# Shaping a nanobody against a bacterial dehydratase

The target is a 3-hydroxyacyl-ACP dehydratase from Actinomycetes, possibly just one domain of the enzyme. The site in question spans short helices, an adjacent strand and nearby loops, mixing hydrophobic and polar side chains.

Target sequence: MTSPVLAVPRPVREPARDEGSGAWSAGFSVTITGDEPVFAGHYPDFPIFPGVCVMECVRRAAEAVMPPGAEGARLAAVESCRFLTAVHPGDELGIELSWSPRGEDWRCVARVETERGRAASIRLRYRREDPA

Starting nanobody: EVQLVESGGGVVQPGGSLRLSCAASGSTVSNYLMAWYRQAPGKQRELVALISEGGSPSSADSVKGRFTISRVNAKDTVYLQMNSLRPEDTALYYCYMEKSSGGNWGGYWGQGTLVTVSS

Computed backbone of the complex, before any changes:
């Protein structure tokens, strides 16, 4: 699957279940280079990686490590998304994911960090698609 | 309150064209990044194209050369021109506005417009 965003998340911590909470967590790293097409217009002379592009990196990472039992679930909502600090060319994004069940749905919480601290906090809701 | 209303979807044969529109109310579009997503039955929602505040577009490789995002700020409207449509382009298409000037959640979604490519 290709994307308007060139950056591709790399696994850096294999998914594991926390025995206490039951949460399924994993870690990814993403290198943001100046080659991203969006930087031509966002912004000349002071490039900033847009929130939609950060979210795209998070979505791809989340879907790469879906927990057992969630394979049929599809993104149903972005429950919250906060962008706290700017992401620039040359930044390395650290993405920490935590999946947990929510009734018949699933929630994926992502913390995104750069060298300057928390860049984003994102909470996704996944839902099993209804039979046709 | 910000609302995005998509239109222009419909049924079209393979090789055909459609133009989707996204009209904003409760906000202008001129200062914000706009995007189109799609979600086909049984698939994940995927980012298809985005356009910066300054009008610089970008699109997924799977639709490059076929889909063009554009904006007309005076109408508070964003478009997705879809040419050479294929059955795999069948999906519900969503407009998205990134309105994130330092606050909490700053993204807005439309309700979607259905595109069906079928002979």
């Amino acid at each position: 699957m290709t994307s308007p965003v060139l950056a591709v998340p790399r696994p850096v911590r294999e998914p594991a279940r926390d025995e206490g909470s039951g949460a399924w967590s994993a870690g990814f790293s993403v290198t943001i280079t100046g080659d991203e097409p969006v930087f031509a217009g966002h912004y000349p002379d002071f490039p900033i990686f847009p929130g939609v592009c950060v979210m795209e990196c998070v979505r791809r990472a989340a879907e790469a490590v879906m927990p057992p039992g969630a394979e049929g679930a599809r993104l149903a909502a972005v429950e919250s998304c906060r962008f706290l600090t700017a992401v620039h060319p040359g930044d390395e994004l650290g993405i920490e994911l935590s999946w947990s069940p929510r009734g018949e749905d699933w929630r994926c919480v992502a913390r995104v960090e750069t060298e300057r601290g928390r860049a984003a906090s994102i909470r996704l809701r996944y839902r099993r698609e209804d039979p046709a | 309150e910000v609302q995005l209303v998509e239109s222009g979807g419909g049924v079209v044969q393979p090789g055909g064209s459609l133009r989707l529109s996204c009209a904003a109310s409760g906000s202008t579009v001129s200062n914000y990044l706009m995007a189109w997503y799609r979600q086909a039955p049984g698939k994940q929602r995927e980012l298809v194209a985005l356009i910066s505040e300054g009008g610089s577009p970008s699109s997924a490789d799977s639709v490059k050369g076929r889909f063009t995002i554009s904006r007309v700020n005076a109408k508070d409207t964003v478009y997705l021109q879809m040419n050479s449509l294929r059955p795999e382009d069948t999906a519900l298409y969503y407009c998205y506005m990134e309105k994130s000037s330092g606050g909490n959640w700053g993204g807005y979604w439309g309700q979607g417009t259905l595109v069906t490519v079928s002979s």

None of these binders has been made or tested, so every structure and outcome here is a prediction. Residues are numbered sequentially along each chain, not by an antibody scheme. Each step mutates the template, meaning the best design so far.

## 1. Positions 33 and 53

The binder gets phenylalanine in place of Leu33 (CDR1) and aspartate in place of Glu53 (CDR2). The starting design has no reliable placement, so neither old residue has known contacts.

The pair ranks better and becomes the template. Phe33 rests against target Pro50, while Asp53 grazes target Tyr43. Ring-on-proline packing may help, but either mutation could be responsible.

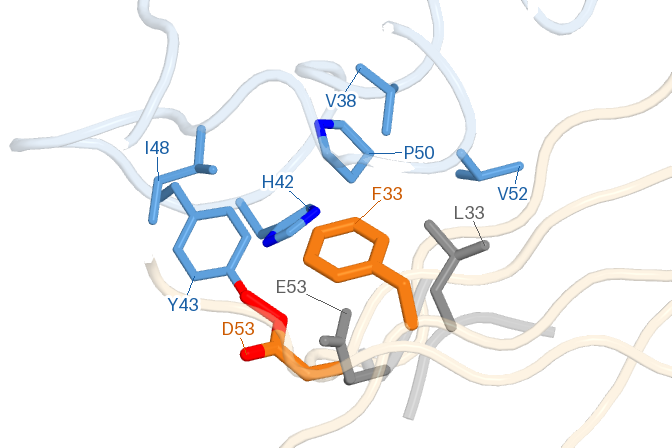
Phenylalanine at 33 and aspartate at 53 near target Tyr43 and Pro50, with old side chains gray, new ones orange and target residues blue. Here and below, any dashes link polar atoms that lie close in one sampled model; a bond that most other predictions lack is treated as absent in the text.

## 2. Positions 104 and 107

CDR3 takes isoleucine in place of Asn104, which contacts target Leu84, and leucine in place of Gly107, which brushes target Cys81 and Phe83.

Predicted binding is much weaker, and the template stays. The binder no longer docks convincingly, leaving no contacts to explain why.

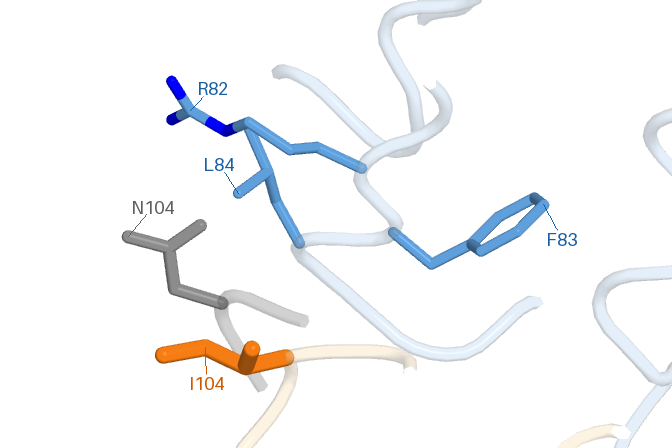
Isoleucine in place of Asn104, with target Arg82, Phe83 and Leu84.

## 3. Positions 102 and 107

Next come arginine in place of Gly102, which has no steady partner, and asparagine in place of Gly107, beside target Cys81 and Phe83.

This ranks far worse and is dropped. The placement becomes uncertain, perhaps because losing two glycines restricts how CDR3 bends.

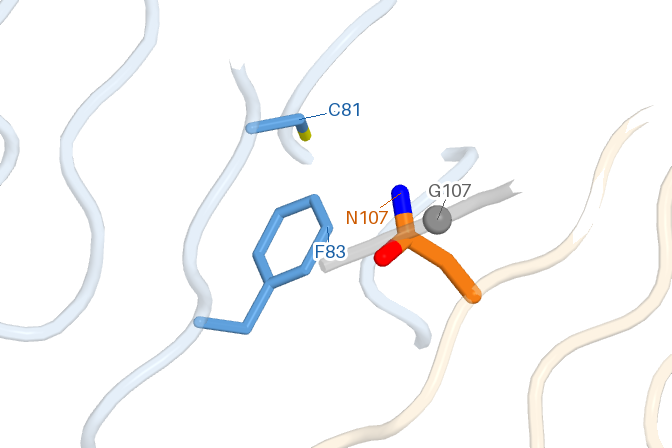
Asparagine in place of Gly107, with target Cys81 and Phe83.

## 4. Positions 53, 98 and 103

This step puts methionine in place of Asp53, leucine in place of Glu98 and isoleucine in place of Gly103. Asp53 grazes target Tyr43, and Gly103 target Phe83 and Leu84. Glu98 lies against target Pro50 through Val52, hydrogen-bonding to the backbone of Gly51 and Val52.

The trio is expected to hurt badly and is discarded. No dependable pose remains. Leucine's side chain cannot make Glu98's hydrogen bonds, a plausible but unisolated cause.

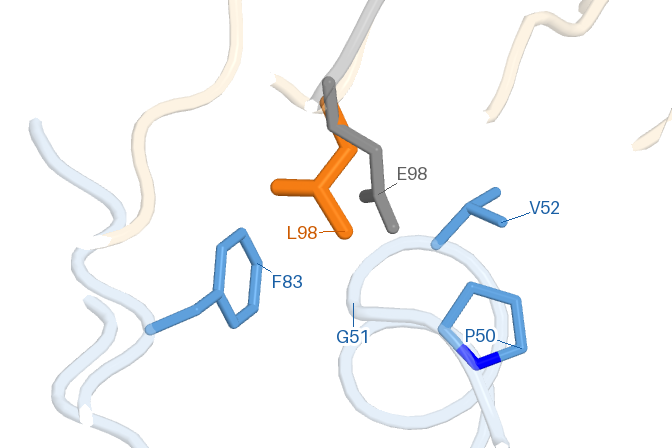
Leucine in place of Glu98, overlaid on the template's pose near target Pro50, Gly51 and Val52.

## 5. Positions 96, 100 and 104

The binder receives histidine in place of Tyr96, leucine in place of Ser100 and proline in place of Asn104. Tyr96 presses on target Val52 and Met55, Ser100 skims target Ile48, and Asn104 meets target Leu84.

Far inferior by the score, the variant is set aside. It has no trustworthy placement. Histidine may suit the greasy patch poorly, or proline may distort the loop.

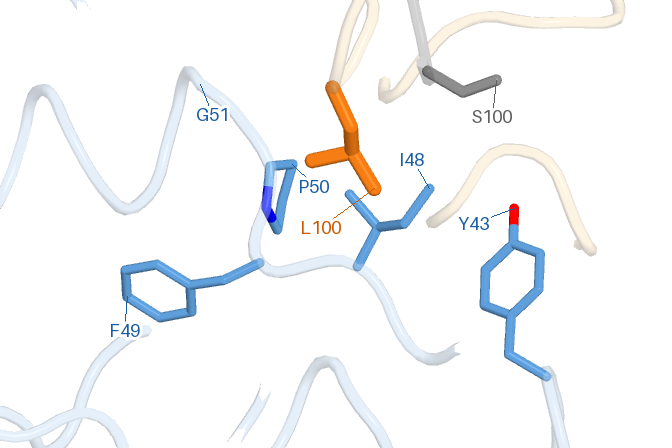
Leucine in place of Ser100, overlaid on the template's pose near target Tyr43 and Ile48.

## 6. Positions 33 and 52

Here we have leucine in place of Phe33, which sits on target Pro50, and phenylalanine in place of Ser52, which lightly touches target His42.

The design ranks much worse, so the template holds. Docking is again uncertain, possibly because a ring is too bulky at binder position 52.

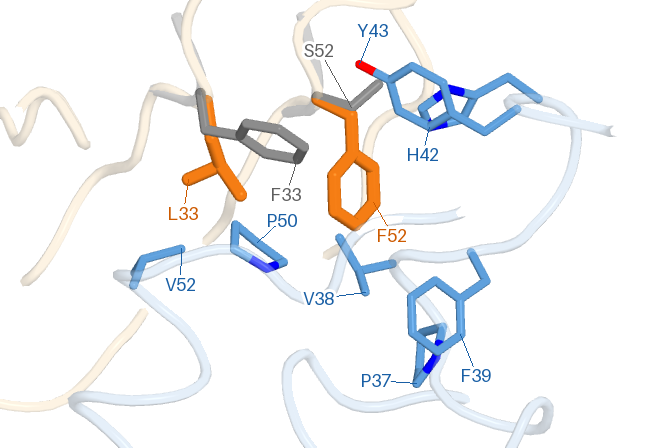
Phenylalanine at 52 and leucine at 33, overlaid on the template's pose near target His42 and Pro50.

## 7. Positions 103 and 107

CDR3 gets aspartate in place of Gly103 and tyrosine in place of Gly107. Both glycines skim target Phe83, with Gly103 also near target Leu84 and Gly107 near target Cys81.

Predicted binding weakens sharply, and neither mutation is kept. No clear pose emerges; crowding or lost flexibility could be the reason.

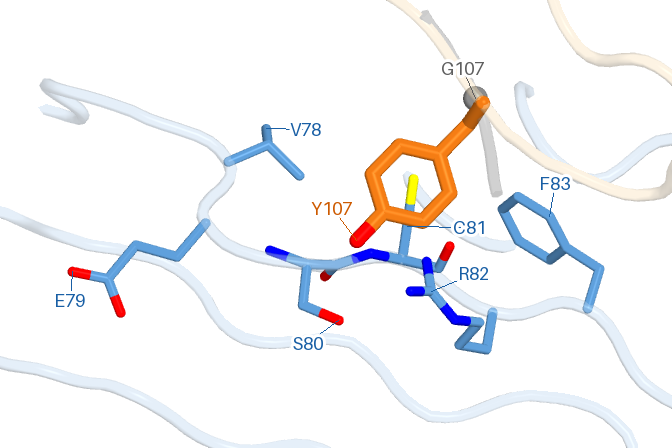
Tyrosine in place of Gly107, overlaid on the template's pose near target Cys81 and Phe83.

## 8. Positions 96 and 107

The mutations are valine in place of Tyr96, which covers target Val52 and Met55, and leucine in place of Gly107, at the edge of target Cys81 and Phe83.

This ranks far better and becomes the template. Leu107 engages all four of those target residues, while Val96 only grazes Val52. Binder Tyr37 also gains a hydrogen bond to target Glu56. The same leucine fares badly in step 2, alongside Tyr96 and Ile104, so shrinking position 96 may free the room it needs.

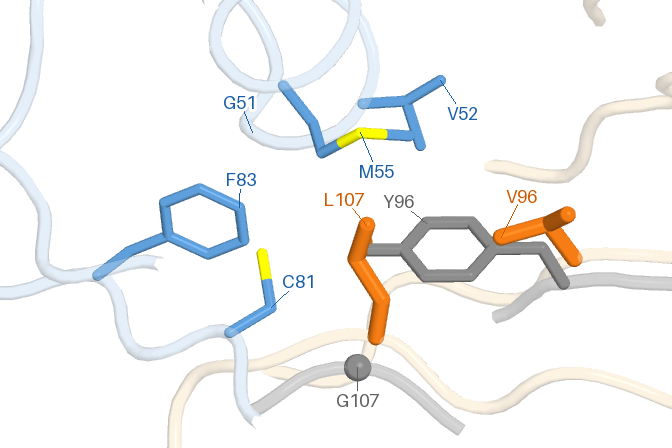
Leucine at 107 and valine at 96, with target Val52, Met55, Cys81 and Phe83.

## 9. Positions 53 and 107

Now the binder has asparagine in place of Asp53, which rests on target Tyr43, and valine in place of Leu107, on the hydrophobic patch.

The pair is expected to hurt greatly and is not retained. Asn53 still meets Tyr43, but Val107 misses target Val52, and binder Trp105 leaves target Leu84 through Ala86. Valine may be too short, though the lost charge at 53 could also matter.

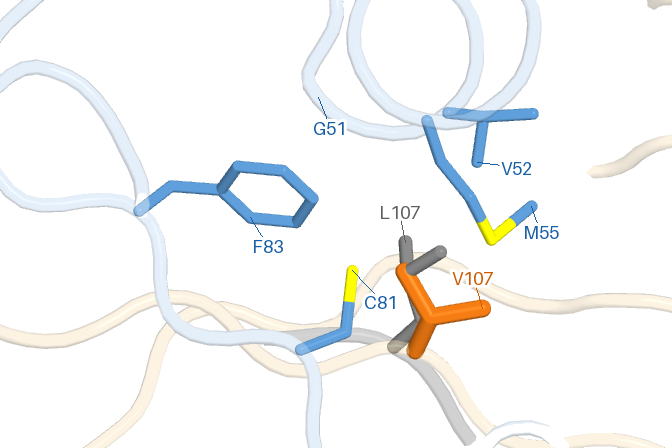
Valine in place of Leu107, with target Val52, Met55, Cys81 and Phe83.

## 10. Positions 33, 52 and 104

This step combines leucine in place of Phe33, threonine in place of Ser52 and isoleucine in place of Asn104. Phe33 touches target His42, Pro50 and Val52, Ser52 hydrogen-bonds to the backbone of target Gly41, and Asn104 now has no steady partner.

Superior by the score, this is the new template. Leu33 keeps Pro50 and Val52, Thr52 nestles against Gly41 and His42, and Ile104 reaches target Arg82. The added packing may outweigh the hydrogen bonds lost at binder positions 52 and 37, but no single mutation can take the credit.

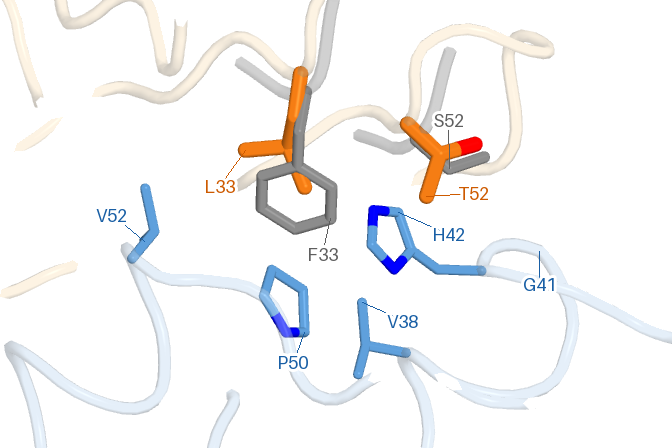
Leucine at 33 and threonine at 52, with target Gly41, His42, Pro50 and Val52.

## 11. Positions 35, 50 and 105

The binder takes glutamate in place of Ala35, tyrosine in place of Leu50 and tyrosine in place of Trp105. Ala35 brushes target Val52, and Leu50 contacts target Val38. Trp105 lies on target Phe83, and their backbones share a hydrogen bond.

The variant ranks far worse and is rejected. It lacks a credible pose, perhaps because of the charge beside Val52 or the extra bulk at 50.

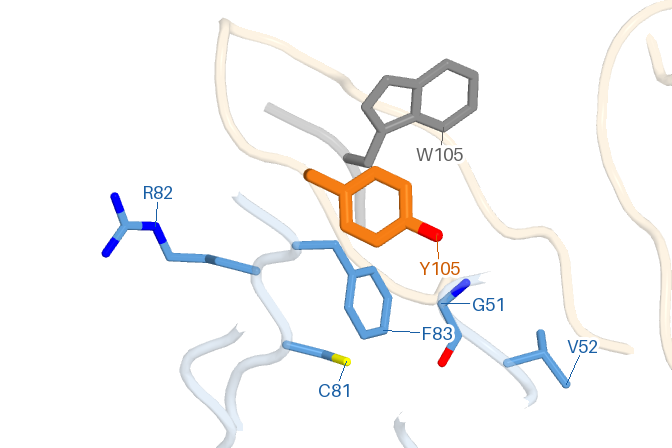
Tyrosine in place of Trp105, overlaid on the template's pose near target Arg82 and Phe83.

## 12. Positions 52 and 105

This variant carries aspartate in place of Thr52, which touches target Gly41 and His42, and tyrosine in place of Trp105, the partner of target Phe83.

Predicted binding is weaker, so the template stands. Tyr105 preserves both Phe83 interactions. Asp52 hydrogen-bonds to His42 but loses Gly41, and binder Asp53 slips off target Tyr43. Neighboring negative charges may unsettle CDR2.

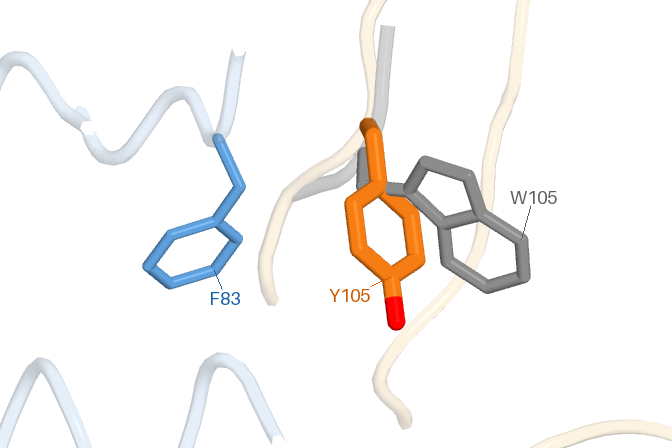
Tyrosine in place of Trp105, with target Phe83.

## 13. Positions 33, 56 and 105

The changes are isoleucine in place of Leu33, isoleucine in place of Ser56 and arginine in place of Trp105. Leu33 contacts target Pro50 and Val52, Ser56 grazes target Gly41, and Trp105 pairs with target Phe83.

The ranking is about level, and the template is unchanged. Ile33 trades Val52 for target His42, and Ile56 meets target Ala40 and Gly41. Arg105 keeps the packing and backbone bond with Phe83, suggesting that this contact needs no ring.

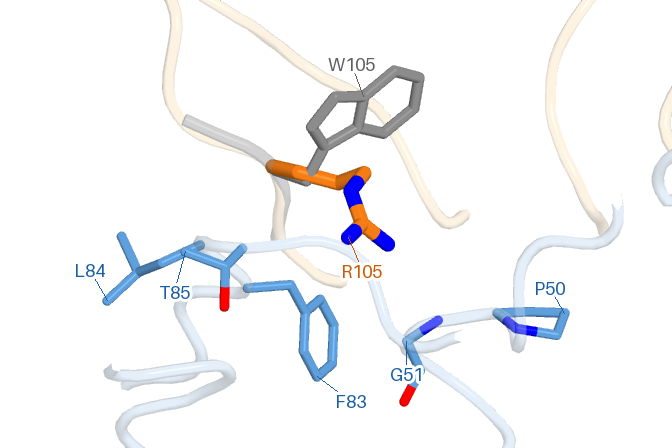
Arginine in place of Trp105, with target Phe83, Leu84 and Thr85.

## 14. Positions 52 and 53

CDR2 receives serine in place of Thr52, which lies against target Gly41 and His42, and glutamine in place of Asp53, which hydrogen-bonds to target Tyr43.

Predicted binding hardly changes, and the template remains. Ser52 regains its bond to the Gly41 backbone, while Gln53 only skims Tyr43. The gain and loss may cancel.

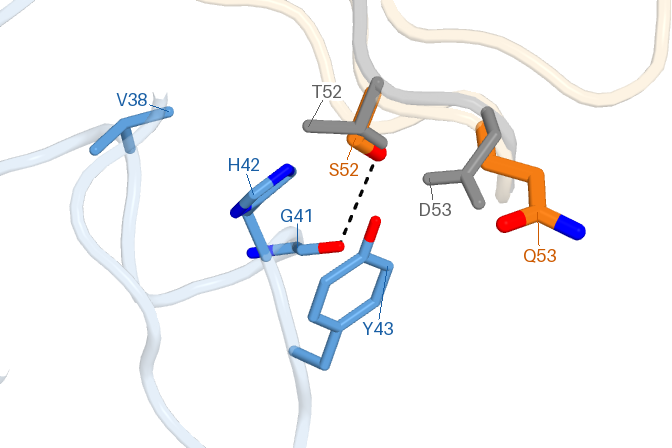
Serine at 52 and glutamine at 53, with target Gly41, His42 and Tyr43.

## 15. Positions 50 and 106

The binder gets glycine in place of Leu50, which contacts target Val38, and serine in place of Gly106, which brushes target Cys81 and Phe83.

This is inferior by the score and is dropped. Ser106 adds a hydrogen bond to the Cys81 backbone, but Gly50 holds no steady contact. Uncovering Val38 probably costs more than the bond returns.

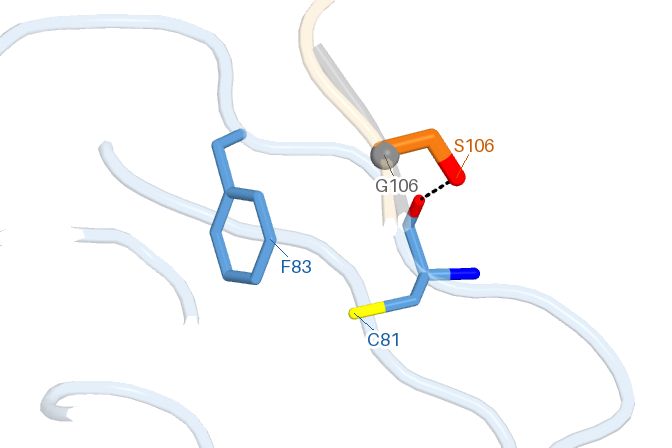
Serine in place of Gly106, with target Cys81 and Phe83.

## 16. Positions 104 and 106

CDR3 takes leucine in place of Ile104, which leans on target Arg82, and proline in place of Gly106, next to target Cys81 and Phe83.

The pair ranks far worse and is not adopted. Leu104 still meets Arg82, and Pro106 grazes only Cys81. These contacts hardly explain the drop, though proline may strain the backbone beside Trp105.

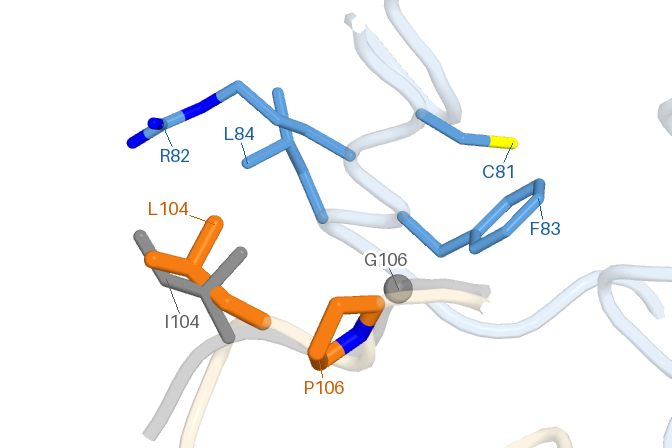
Leucine at 104 and proline at 106, with target Cys81, Arg82 and Phe83.

## What this target wants

The best design comes from step 10. It ranks far above the start, has a confidently predicted interface, and carries Thr52, Asp53, Val96, Ile104 and Leu107 as its mutations.

Final nanobody: EVQLVESGGGVVQPGGSLRLSCAASGSTVSNYLMAWYRQAPGKQRELVALITDGGSPSSADSVKGRFTISRVNAKDTVYLQMNSLRPEDTALYYCVMEKSSGGIWGLYWGQGTLVTVSS

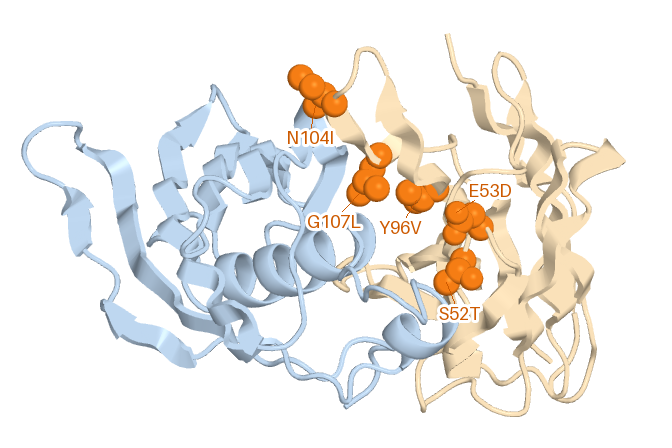
The final complex, with the target pale blue, the binder pale orange and side chains that differ from the start as orange spheres.

The predictions favor a hydrophobic center. Binder Leu107, paired with a small Val96, covers target Met55, Cys81 and Phe83. Binder Leu33 and Leu50 supply nonpolar packing on target Pro50 and Val38, respectively, and Ile104 leans on target Arg82.

Polar contacts surround that center. Binder Glu98 bonds to the backbone of target Gly51 and Val52, and position 105 pairs with the Phe83 backbone whichever tested side chain it carries. Position 52 suits serine or threonine, with Asp53 facing target Tyr43. The unmutated framework contributes too, with Gln39, Gly42, Gln44 and Arg45 hydrogen-bonding to target Arg59, Ala73 through Leu75, and Glu129.

Since the mutations always come in groups, the cautions are tentative. The predictions disfavor enlarging 107 while Tyr96 remains, shortening Leu107, removing Glu98 or Leu50, putting a ring or negative charge at 52, and introducing proline into CDR3.